# Redesigning a minibinder against a Selenomonadales amidase

The target is a putative N-acetylmuramoyl-L-alanine amidase from Selenomonadales, possibly a single domain of it.

Target sequence: MVHIIETNLNFASMLARDSTRRLIIHHTGGSAGDDFSAKELHIIHGGQGWAGIGYHLVIRKDGSVERGRPIWARGAHSVSGNHDSIGIHVCGNFELEETPIAQVESLFGVCADLCRQYGLAPADIIGHRDQDATACPGQELYALLPQIRKQVQQN

Starting binder: MEEIDRELAEAIEEVEDDEDRRVLARMVDYFLEHLPDPAAGDPDADAPPAATAEEREAAVDRLRDELIENGYLKQ

Modelled complex:
Amino acid sequence: MVHIIETNLNFASMLARDSTRRLIIHHTGGSAGDDFSAKELHIIHGGQGWAGIGYHLVIRKDGSVERGRPIWARGAHSVSGNHDSIGIHVCGNFELEETPIAQVESLFGVCADLCRQYGLAPADIIGHRDQDATACPGQELYALLPQIRKQVQQN
Amino acid sequence: MEEIDRELAEAIEEVEDDEDRRVLARMVDYFLEHLPDPAAGDPDADAPPAATAEEREAAVDRLRDELIENGYLKQ
């Protein structure tokens, strides 16, 4: 089971998620090497008018996993998927850089744990671009998702 | 618009700790480059429509308030 660093962030009012049908993988999409913490994303999203950080989990460049939005809440990470998905943010810009092994290992562990917890199939692990019109989570990370799904299936 | 950006930049330059100042500058740069349509609810959406000057100003004000509330900037 992957260790999640609890962040105790304060959120404005949120709705409960309707269901959990998929895991949606995101990147930061800024400069290569961007390594924003869950607290920093919380401040950024608050400035954009959200209740706080829109992602449920943040995977830092060193592979550490931080709690974002409470797992029961509707996210703010995918226009069409917020109501029925968990959003997982992988720090970086994967149009510009390779995904470090520490982040790949943490992403696998998170996906494996959540698929078990919510009864999801490997196919339910998708990139943001599979759900909405976006380049997120960047080509490098997106190209790794088939491998992640295969590993989750074998686990 | 320009006046608000300059005011935020000046406030960041007043931060004493070098690392805190660098992180703040990066957060603000990212925020400004990725200003979404607040109604869309998707901070990771590709190339969001350009915010109006009024919407941009409101978003920058909210960011400053969040930074103050979280102890990153002084009032």

All structures and binding changes described here were predicted, not measured.

## Trial 1: Ala40→Gln/Tyr72→Phe

The binder's loop residue Ala40 grazed target Trp50 and Val79, while its Tyr72 lay against target Lys39 and Ile43. The variant's predicted affinity increased, making it the incumbent. Gln40 settled against Val79, and Phe72 added target Glu40 to its neighbors. Either the longer side chain or the more hydrophobic ring may have helped.

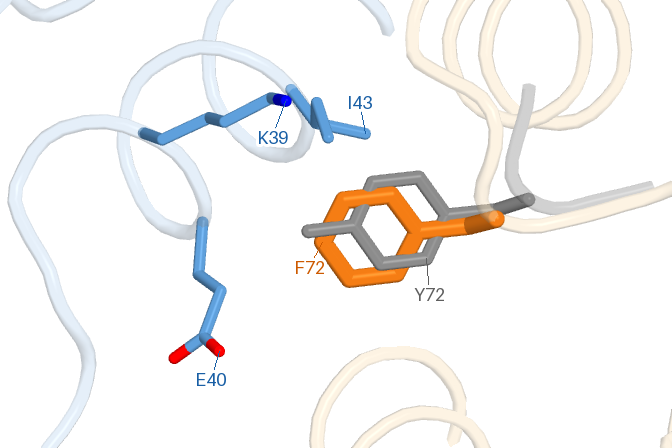
Tyr72→Phe beside target Lys39, Glu40 and Ile43, with the old side chain gray, the new one orange and target residues blue. Only one of the repeated predictions is pictured each time, with dashes for its possible hydrogen bonds; the discussion ignores those that don't recur across predictions.

## Trial 2: Glu33→Leu/Ala39→Thr/Gly41→Tyr

Binder Glu33, in helix 2, had no lasting contact; in the loop, Ala39 brushed target Trp50, and Gly41 brushed Trp50 and Ala76. As far as predicted binding goes, the combination was detrimental and was dropped. No new residue found a steady partner, and helix 3 lost contacts with target Gly49 and Ile43, so the added bulk apparently bought nothing.

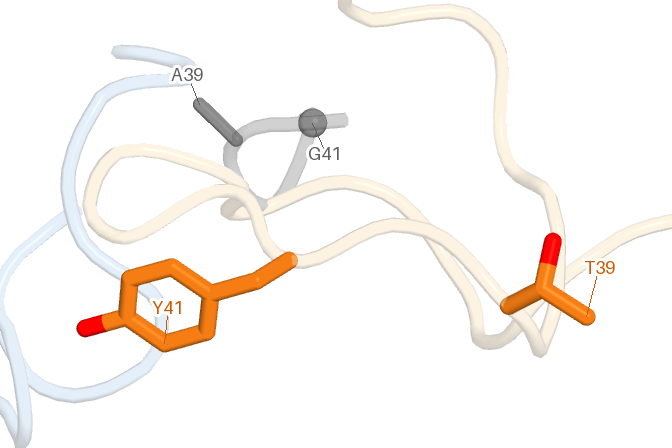
Gly41→Tyr/Ala39→Thr, with the old binder laid onto the new pose and no target residue near enough to draw.

## Trial 3: Met27→Tyr/Tyr30→Ser/Asn70→Lys

In helix 2, Met27 nestled among target Phe36, Glu40, Ile43 and Ile44. Binder Tyr30 covered target Thr28, Gly30, Phe36 and Ile44, hydrogen-bonding to Thr28's backbone, and binder Asn70 met target Lys39 and Ile43. These changes appeared to impair modeled binding severely and were discarded. The binder could not be placed reliably, perhaps because its hydrophobic contact surface was reshaped or because its Lys70 repelled Lys39.

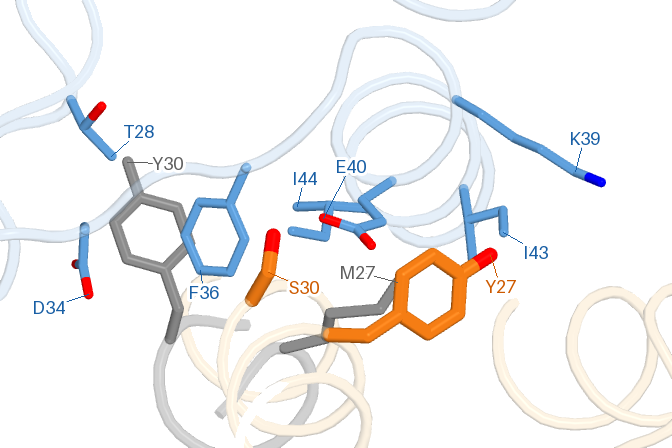
Tyr30→Ser/Met27→Tyr laid onto the earlier pose, near target Thr28, Phe36, Ile43 and Ile44.

## Trial 4: Met27→Ile/Pro38→Phe/Phe72→Gln

Binder Met27 and Phe72 shared target Glu40 and Ile43, while the loop's Pro38 skimmed target Gln48. In terms of predicted binding, this was a large step backward from the incumbent, which stayed. No dependable pose emerged. Branched isoleucine may fit less well than flexible methionine, and glutamine offers less hydrophobic surface than phenylalanine.

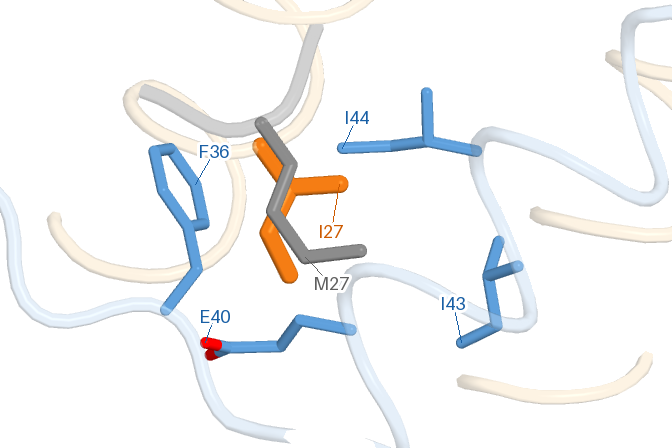
Met27→Ile with target Phe36, Glu40, Ile43 and Ile44.

## Trial 5: Tyr30→Ile/Ala39→Thr

Binder Tyr30 spanned target Thr28, Gly30, Phe36 and Ile44, while Ala39 only grazed target Trp50. The variant's predicted affinity fell sharply, and it was set aside. Ile30 gave up Gly30 and the hydrogen bond to Thr28, Thr39 merely brushed target Val79, and binder Glu66 left target Ile43 and Gly46. Binder Phe31 gained a backbone hydrogen bond to target Gln48, apparently too little compensation.

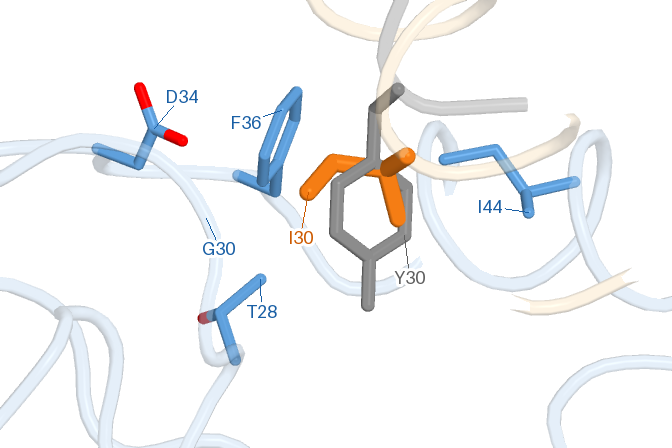
Tyr30→Ile with target Thr28, Gly30, Phe36 and Ile44.

## Trial 6: Arg26→His/Glu66→Asp

Arg26, in helix 2, formed a salt bridge with target Asp34, hydrogen-bonded to Ser31 and leaned on Phe36. Glu66, in helix 3, rested against target Ile43 and Gly46. For predicted binding, the pair was strongly detrimental and was rejected. The binder's position became uncertain. Both replacements are shorter, and mostly uncharged histidine would probably not sustain the salt bridge.

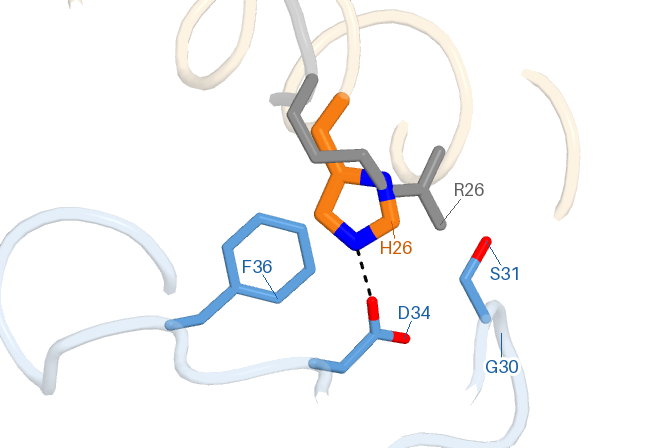
Arg26→His with target Gly30, Ser31, Asp34 and Phe36.

## Trial 7: Glu66→Ala/Leu67→Arg

These helix 3 neighbors both touched target Ile43, with Glu66 also reaching Gly46. In the model, the changes appeared to weaken binding greatly, so the incumbent stood. No trustworthy placement was found. Trimming one side chain and charging the other plausibly spoiled the hydrophobic cover over Ile43.

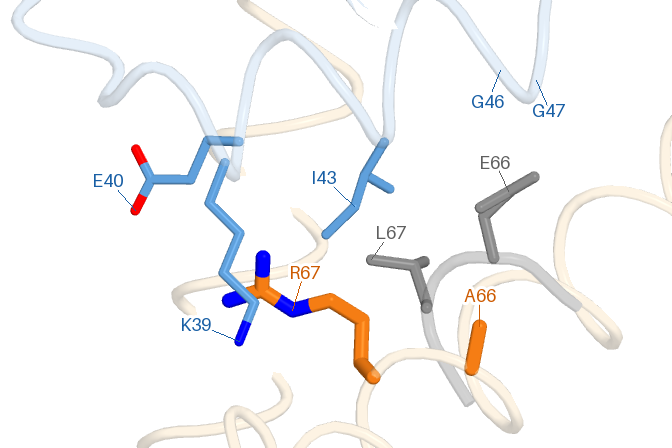
Glu66→Ala/Leu67→Arg laid onto the earlier pose, near target Ile43, Gly46 and Gly47.

## Trial 8: Tyr30→Ile/His34→Thr/Pro36→Gly

Binder Tyr30 still hydrogen-bonded to target Thr28. At the end of helix 2, His34 skimmed target Gly29 and Gln48, and the loop's Pro36 had no stable partner. In predicted binding, this was an improvement over the incumbent, and all three changes were kept.

Ile30 lost the hydrogen bond but retained Thr28, Phe36 and Ile44, while Thr34 fitted against target Gln48 and Trp50. Gly36 made no steady contact, yet binder Ala39 now formed backbone hydrogen bonds with target Val79 and His128. A smaller residue at 34 and a flexible glycine may have let the loop settle, which could explain why Ile30 fared differently here than in trial 5.

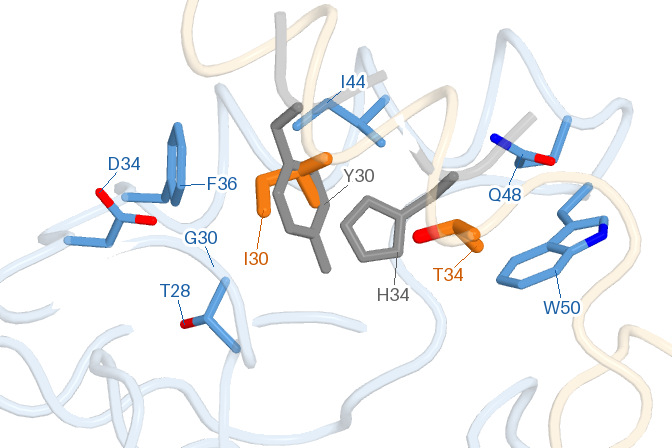
Tyr30→Ile/His34→Thr with target Thr28, Phe36, Ile44, Gln48 and Trp50.

## Trial 9: Phe31→Ile/Leu35→Val/Ala45→Ile

Phe31, in helix 2, lay across target Ile44, Gly47 and Gln48. In the loop, Leu35 brushed Gln48 and Ala45 touched target Trp50. The variant's predicted affinity decreased steeply, and it went no further. It had no reliable pose. Losing the broad aromatic ring is one possible cause, and crowding Trp50 is another.

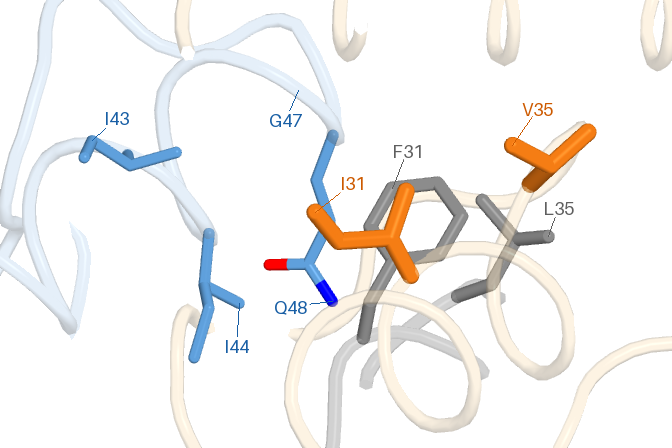
Phe31→Ile/Leu35→Val with target Ile43, Ile44, Gly47 and Gln48.

## Trial 10: Ala39→Gly/Gln40→Lys

Besides its backbone bonds, binder Ala39 touched target Thr134. Binder Gln40 now sat against target Trp50 and His77, hydrogen-bonding to Tyr55 and the backbone of Ala76. As far as modeled binding goes, the pair was highly detrimental and was dropped. Neither replacement held a steady contact. Glycine may have loosened the loop, and lysine cannot both donate and accept hydrogen bonds as an amide does.

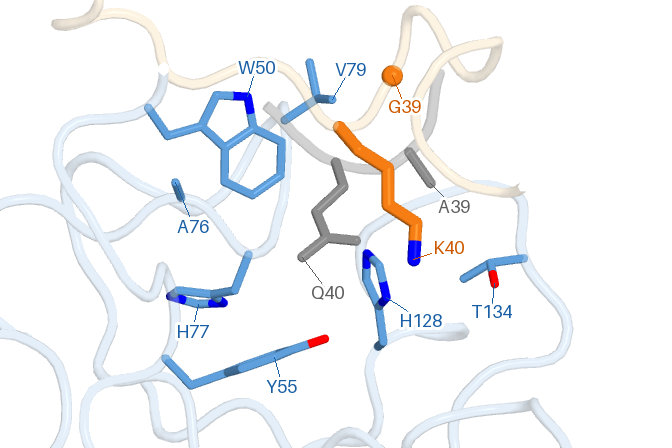
Gln40→Lys/Ala39→Gly with target Trp50, Tyr55, Ala76, His77, Val79 and His128.

## Trial 11: Arg26→Lys/Gly41→Trp

Binder Arg26 paired with target Asp34 and touched Phe36, while Gly41's backbone hydrogen-bonded to target Asn82. These changes appeared to impair modeled binding and were not kept. Lys26 preserved both contacts. Trp41 reached target Gln48 and Trp50 but lost Asn82; binder Gln40 also lost its bond to target Ala76, and binder Asp42 its salt bridge to target Arg69. The large indole may have displaced the loop.

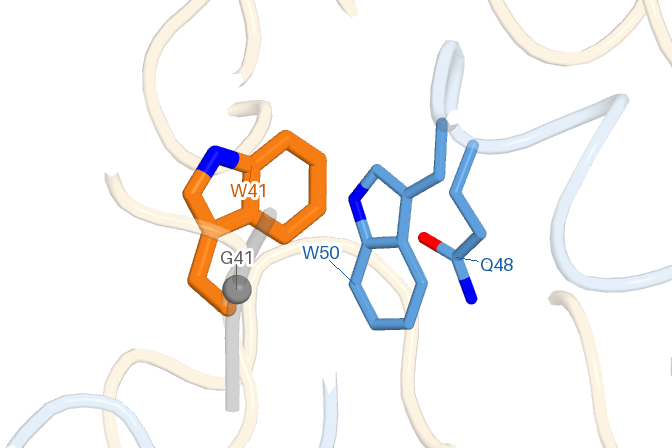
Gly41→Trp with target Gln48 and Trp50.

## Trial 12: Ile30→Ala/Leu35→Met/Ala39→Gly

Binder Ile30 contacted target Thr28, Phe36 and Ile44, Leu35 grazed target Gln48, and Ala39 held target Val79, His128 and Thr134. In terms of predicted binding, this was a step backward, and the incumbent remained. Ala30 reached only Phe36, Met35 still just grazed Gln48, and Gly39 again let go. Reduced hydrophobic contact and a looser loop could both have contributed.

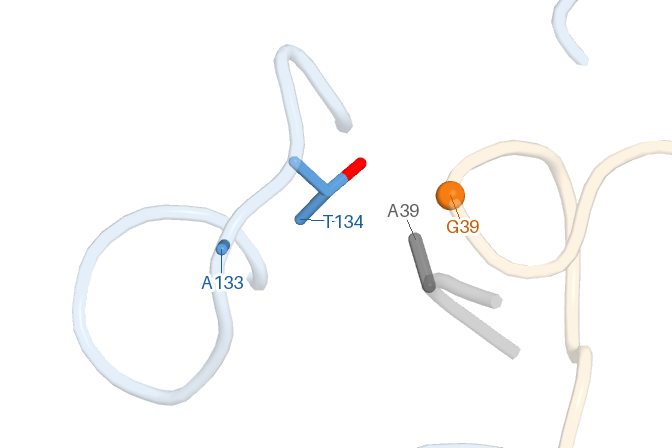
Ala39→Gly near target Ala133 and Thr134, with the old binder laid onto the new pose.

## Trial 13: Glu33→Asp/Gln40→Ile/Glu66→Asp

Binder Glu33 skimmed target Gly29 and Gly30, Gln40 hydrogen-bonded to target Tyr55 and Ala76, and Glu66 rested on target Gly46. The variant's predicted affinity dropped substantially, and it was discarded. Asp33 had no lasting contact and Asp66 only faint ones. Ile40 still touched target Trp50 and His77 but made neither hydrogen bond, suggesting that filling this space is not enough.

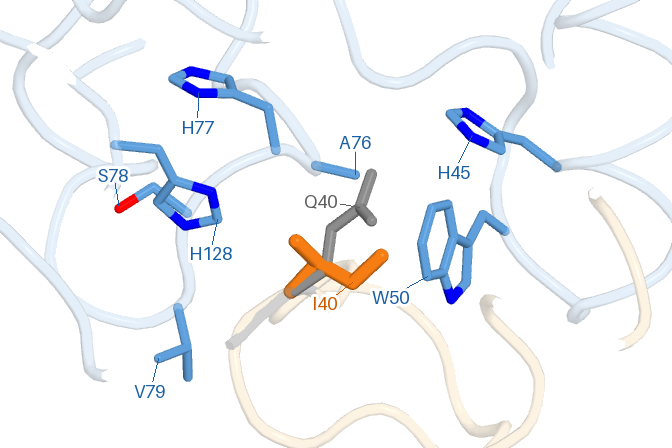
Gln40→Ile with target Trp50, Ala76, His77 and Val79.

## Trial 14: Leu35→Val/Ala45→Pro

In the binder's loop, Leu35 lightly touched target Gln48 and Ala45 lay against target Trp50. For predicted binding, the pair was very detrimental and was rejected. The complex could not be modeled with confidence. Such modest contacts hardly explain this, though both replacements restrict the backbone and might have distorted the loop.

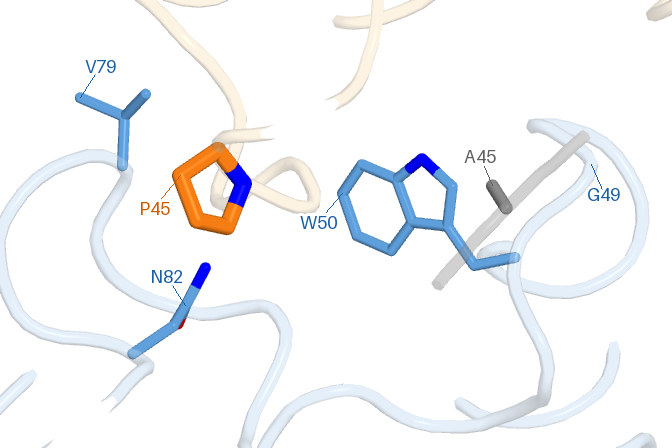
Ala45→Pro laid onto the earlier pose, near target Gly49, Trp50, Val79 and Asn82.

## Trial 15: Val23→Phe/Gly41→Asp/Glu66→Asp

Val23, in helix 2, brushed target Glu40; binder Gly41 bonded to target Asn82, and Glu66 touched target Gly46. The changes appeared to damage modeled binding badly, leaving the incumbent in place. No credible pose remained to reveal why. Every variant carrying Asp66 had fared poorly, but always alongside other changes.

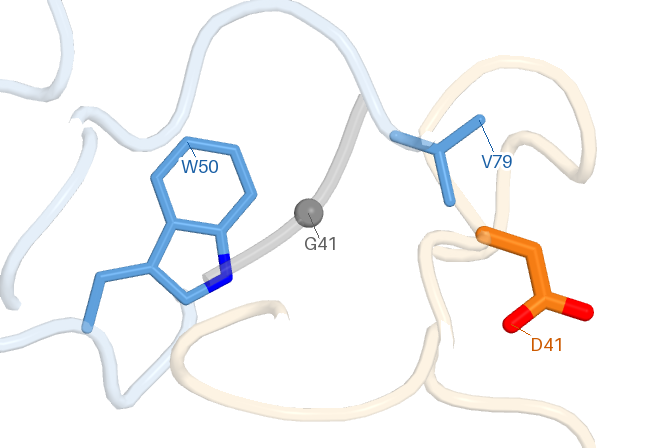
Gly41→Asp laid onto the earlier pose, near target Trp50 and Val79.

## Trial 16: Leu67→Ile/Phe72→Ile

Binder Leu67 and Phe72 both pressed against target Ile43, and Phe72 also met target Glu40. In predicted binding, this was a major step backward from the incumbent and was dropped. Ile67 scarcely reached Ile43, while Ile72 kept it but lost Glu40. Both positions stayed hydrophobic, so shape and reach probably mattered.

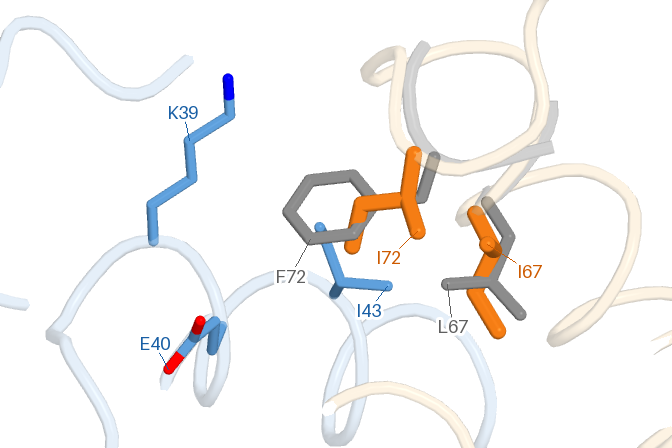
Phe72→Ile/Leu67→Ile with target Lys39, Glu40 and Ile43.

## Trial 17: Met27→Phe/Ala45→Arg

Binder Met27 fitted among target Phe36, Glu40, Ile43 and Ile44, while Ala45 touched target Trp50. The variant's predicted affinity decreased greatly, and it was set aside. Arg45 retained Trp50, but Phe27 lost Phe36 and Ile43. Binder Arg26 switched from target Asp34 to Glu40, and binder Arg62 came away from target Gly47 and Gly49. The rigid ring may have shifted the helices.

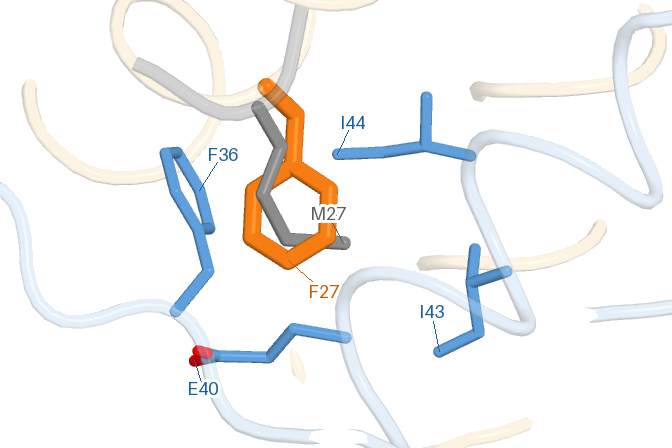
Met27→Phe with target Phe36, Glu40, Ile43 and Ile44.

## Trial 18: Ala39→Thr/Gly41→Tyr

Binder Ala39 touched target Thr134 and made backbone bonds to Val79 and His128, while Gly41's backbone bonded to target Asn82. As far as predicted binding goes, the pair was beneficial, and the variant became the incumbent.

Those bonds all survived. Thr39 traded Thr134 for target Asp132, and Tyr41 added contact with target Trp50 and Val79. The same changes had found no partners in trial 2, alongside Glu33→Leu. They may have needed the loop arrangement that appeared in trial 8.

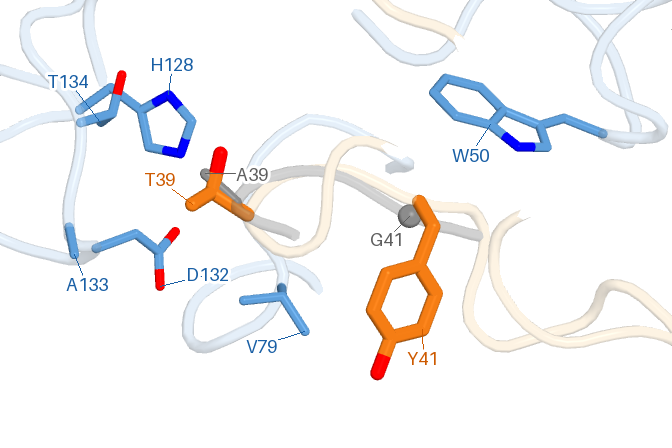
Ala39→Thr/Gly41→Tyr with target Trp50, Val79, His128, Asp132 and Thr134.

## Trial 19: Val23→Tyr/Pro38→Trp

Binder Val23 grazed target Glu40, and Pro38 grazed target Val79. These changes appeared to impair modeled binding severely and were not kept. Tyr23 contacted target Phe36 and hydrogen-bonded to Glu40, while Trp38 still only skimmed Val79. However, binder Met27 lost target Ile43, Gln40 its bond to target Ala76, and Asp42 its contact with target Trp50. Added bulk seemingly disturbed more valuable contacts.

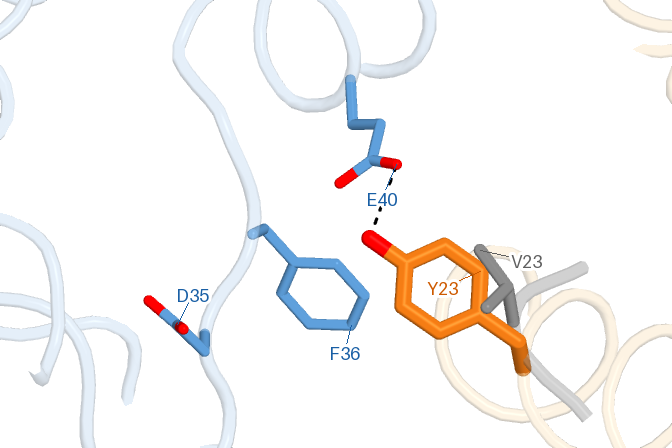
Val23→Tyr with target Asp35, Phe36 and Glu40.

## The final design

The best design came from trial 18 and carried Tyr30→Ile/His34→Thr/Pro36→Gly/Ala39→Thr/Ala40→Gln/Gly41→Tyr/Tyr72→Phe. It was predicted to bind far better than the start, with a confidently modeled interface.

Final binder: MEEIDRELAEAIEEVEDDEDRRVLARMVDIFLETLGDPTQYDPDADAPPAATAEEREAAVDRLRDELIENGFLKQ

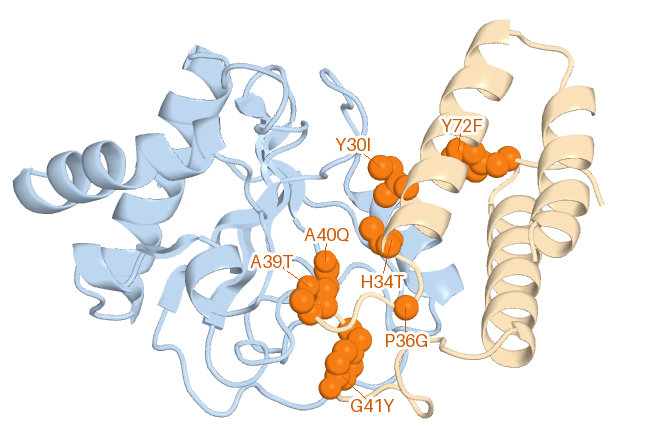
The final complex, with the target pale blue, the binder pale orange and the changed side chains as orange spheres.

## What this target wants

The predictions favor well-fitted hydrophobic cover over target Phe36, Ile43 and Ile44: flexible Met27, medium-sized Ile30 and aromatic Phe31 from helix 2, joined by Leu63, Leu67 and Phe72. Around the edges, they favor a long cation at binder position 26 for target Asp34, small polar Thr34 for target Gln48, and the reach of binder Arg62 and Glu66 toward target Gly46 and Gly47.

In the binder's loop, they favor backbone hydrogen bonds from Thr39 and Tyr41, Gln40's amide for target Tyr55 and Ala76, and Tyr41's ring against target Trp50 and Val79. The binder's acidic Asp42 and Asp44 pair with target Arg69 and Arg74, respectively.

Since changes always came in groups, the cautions are tentative. The predictions disfavor rings or branching at binder position 27, large aromatics at 23 and 38, glycine at 39, replacing Gln40 or Ala45, shortening Glu66, and charge or shorter reach against target Ile43. They favor new contacts that leave the existing ones intact.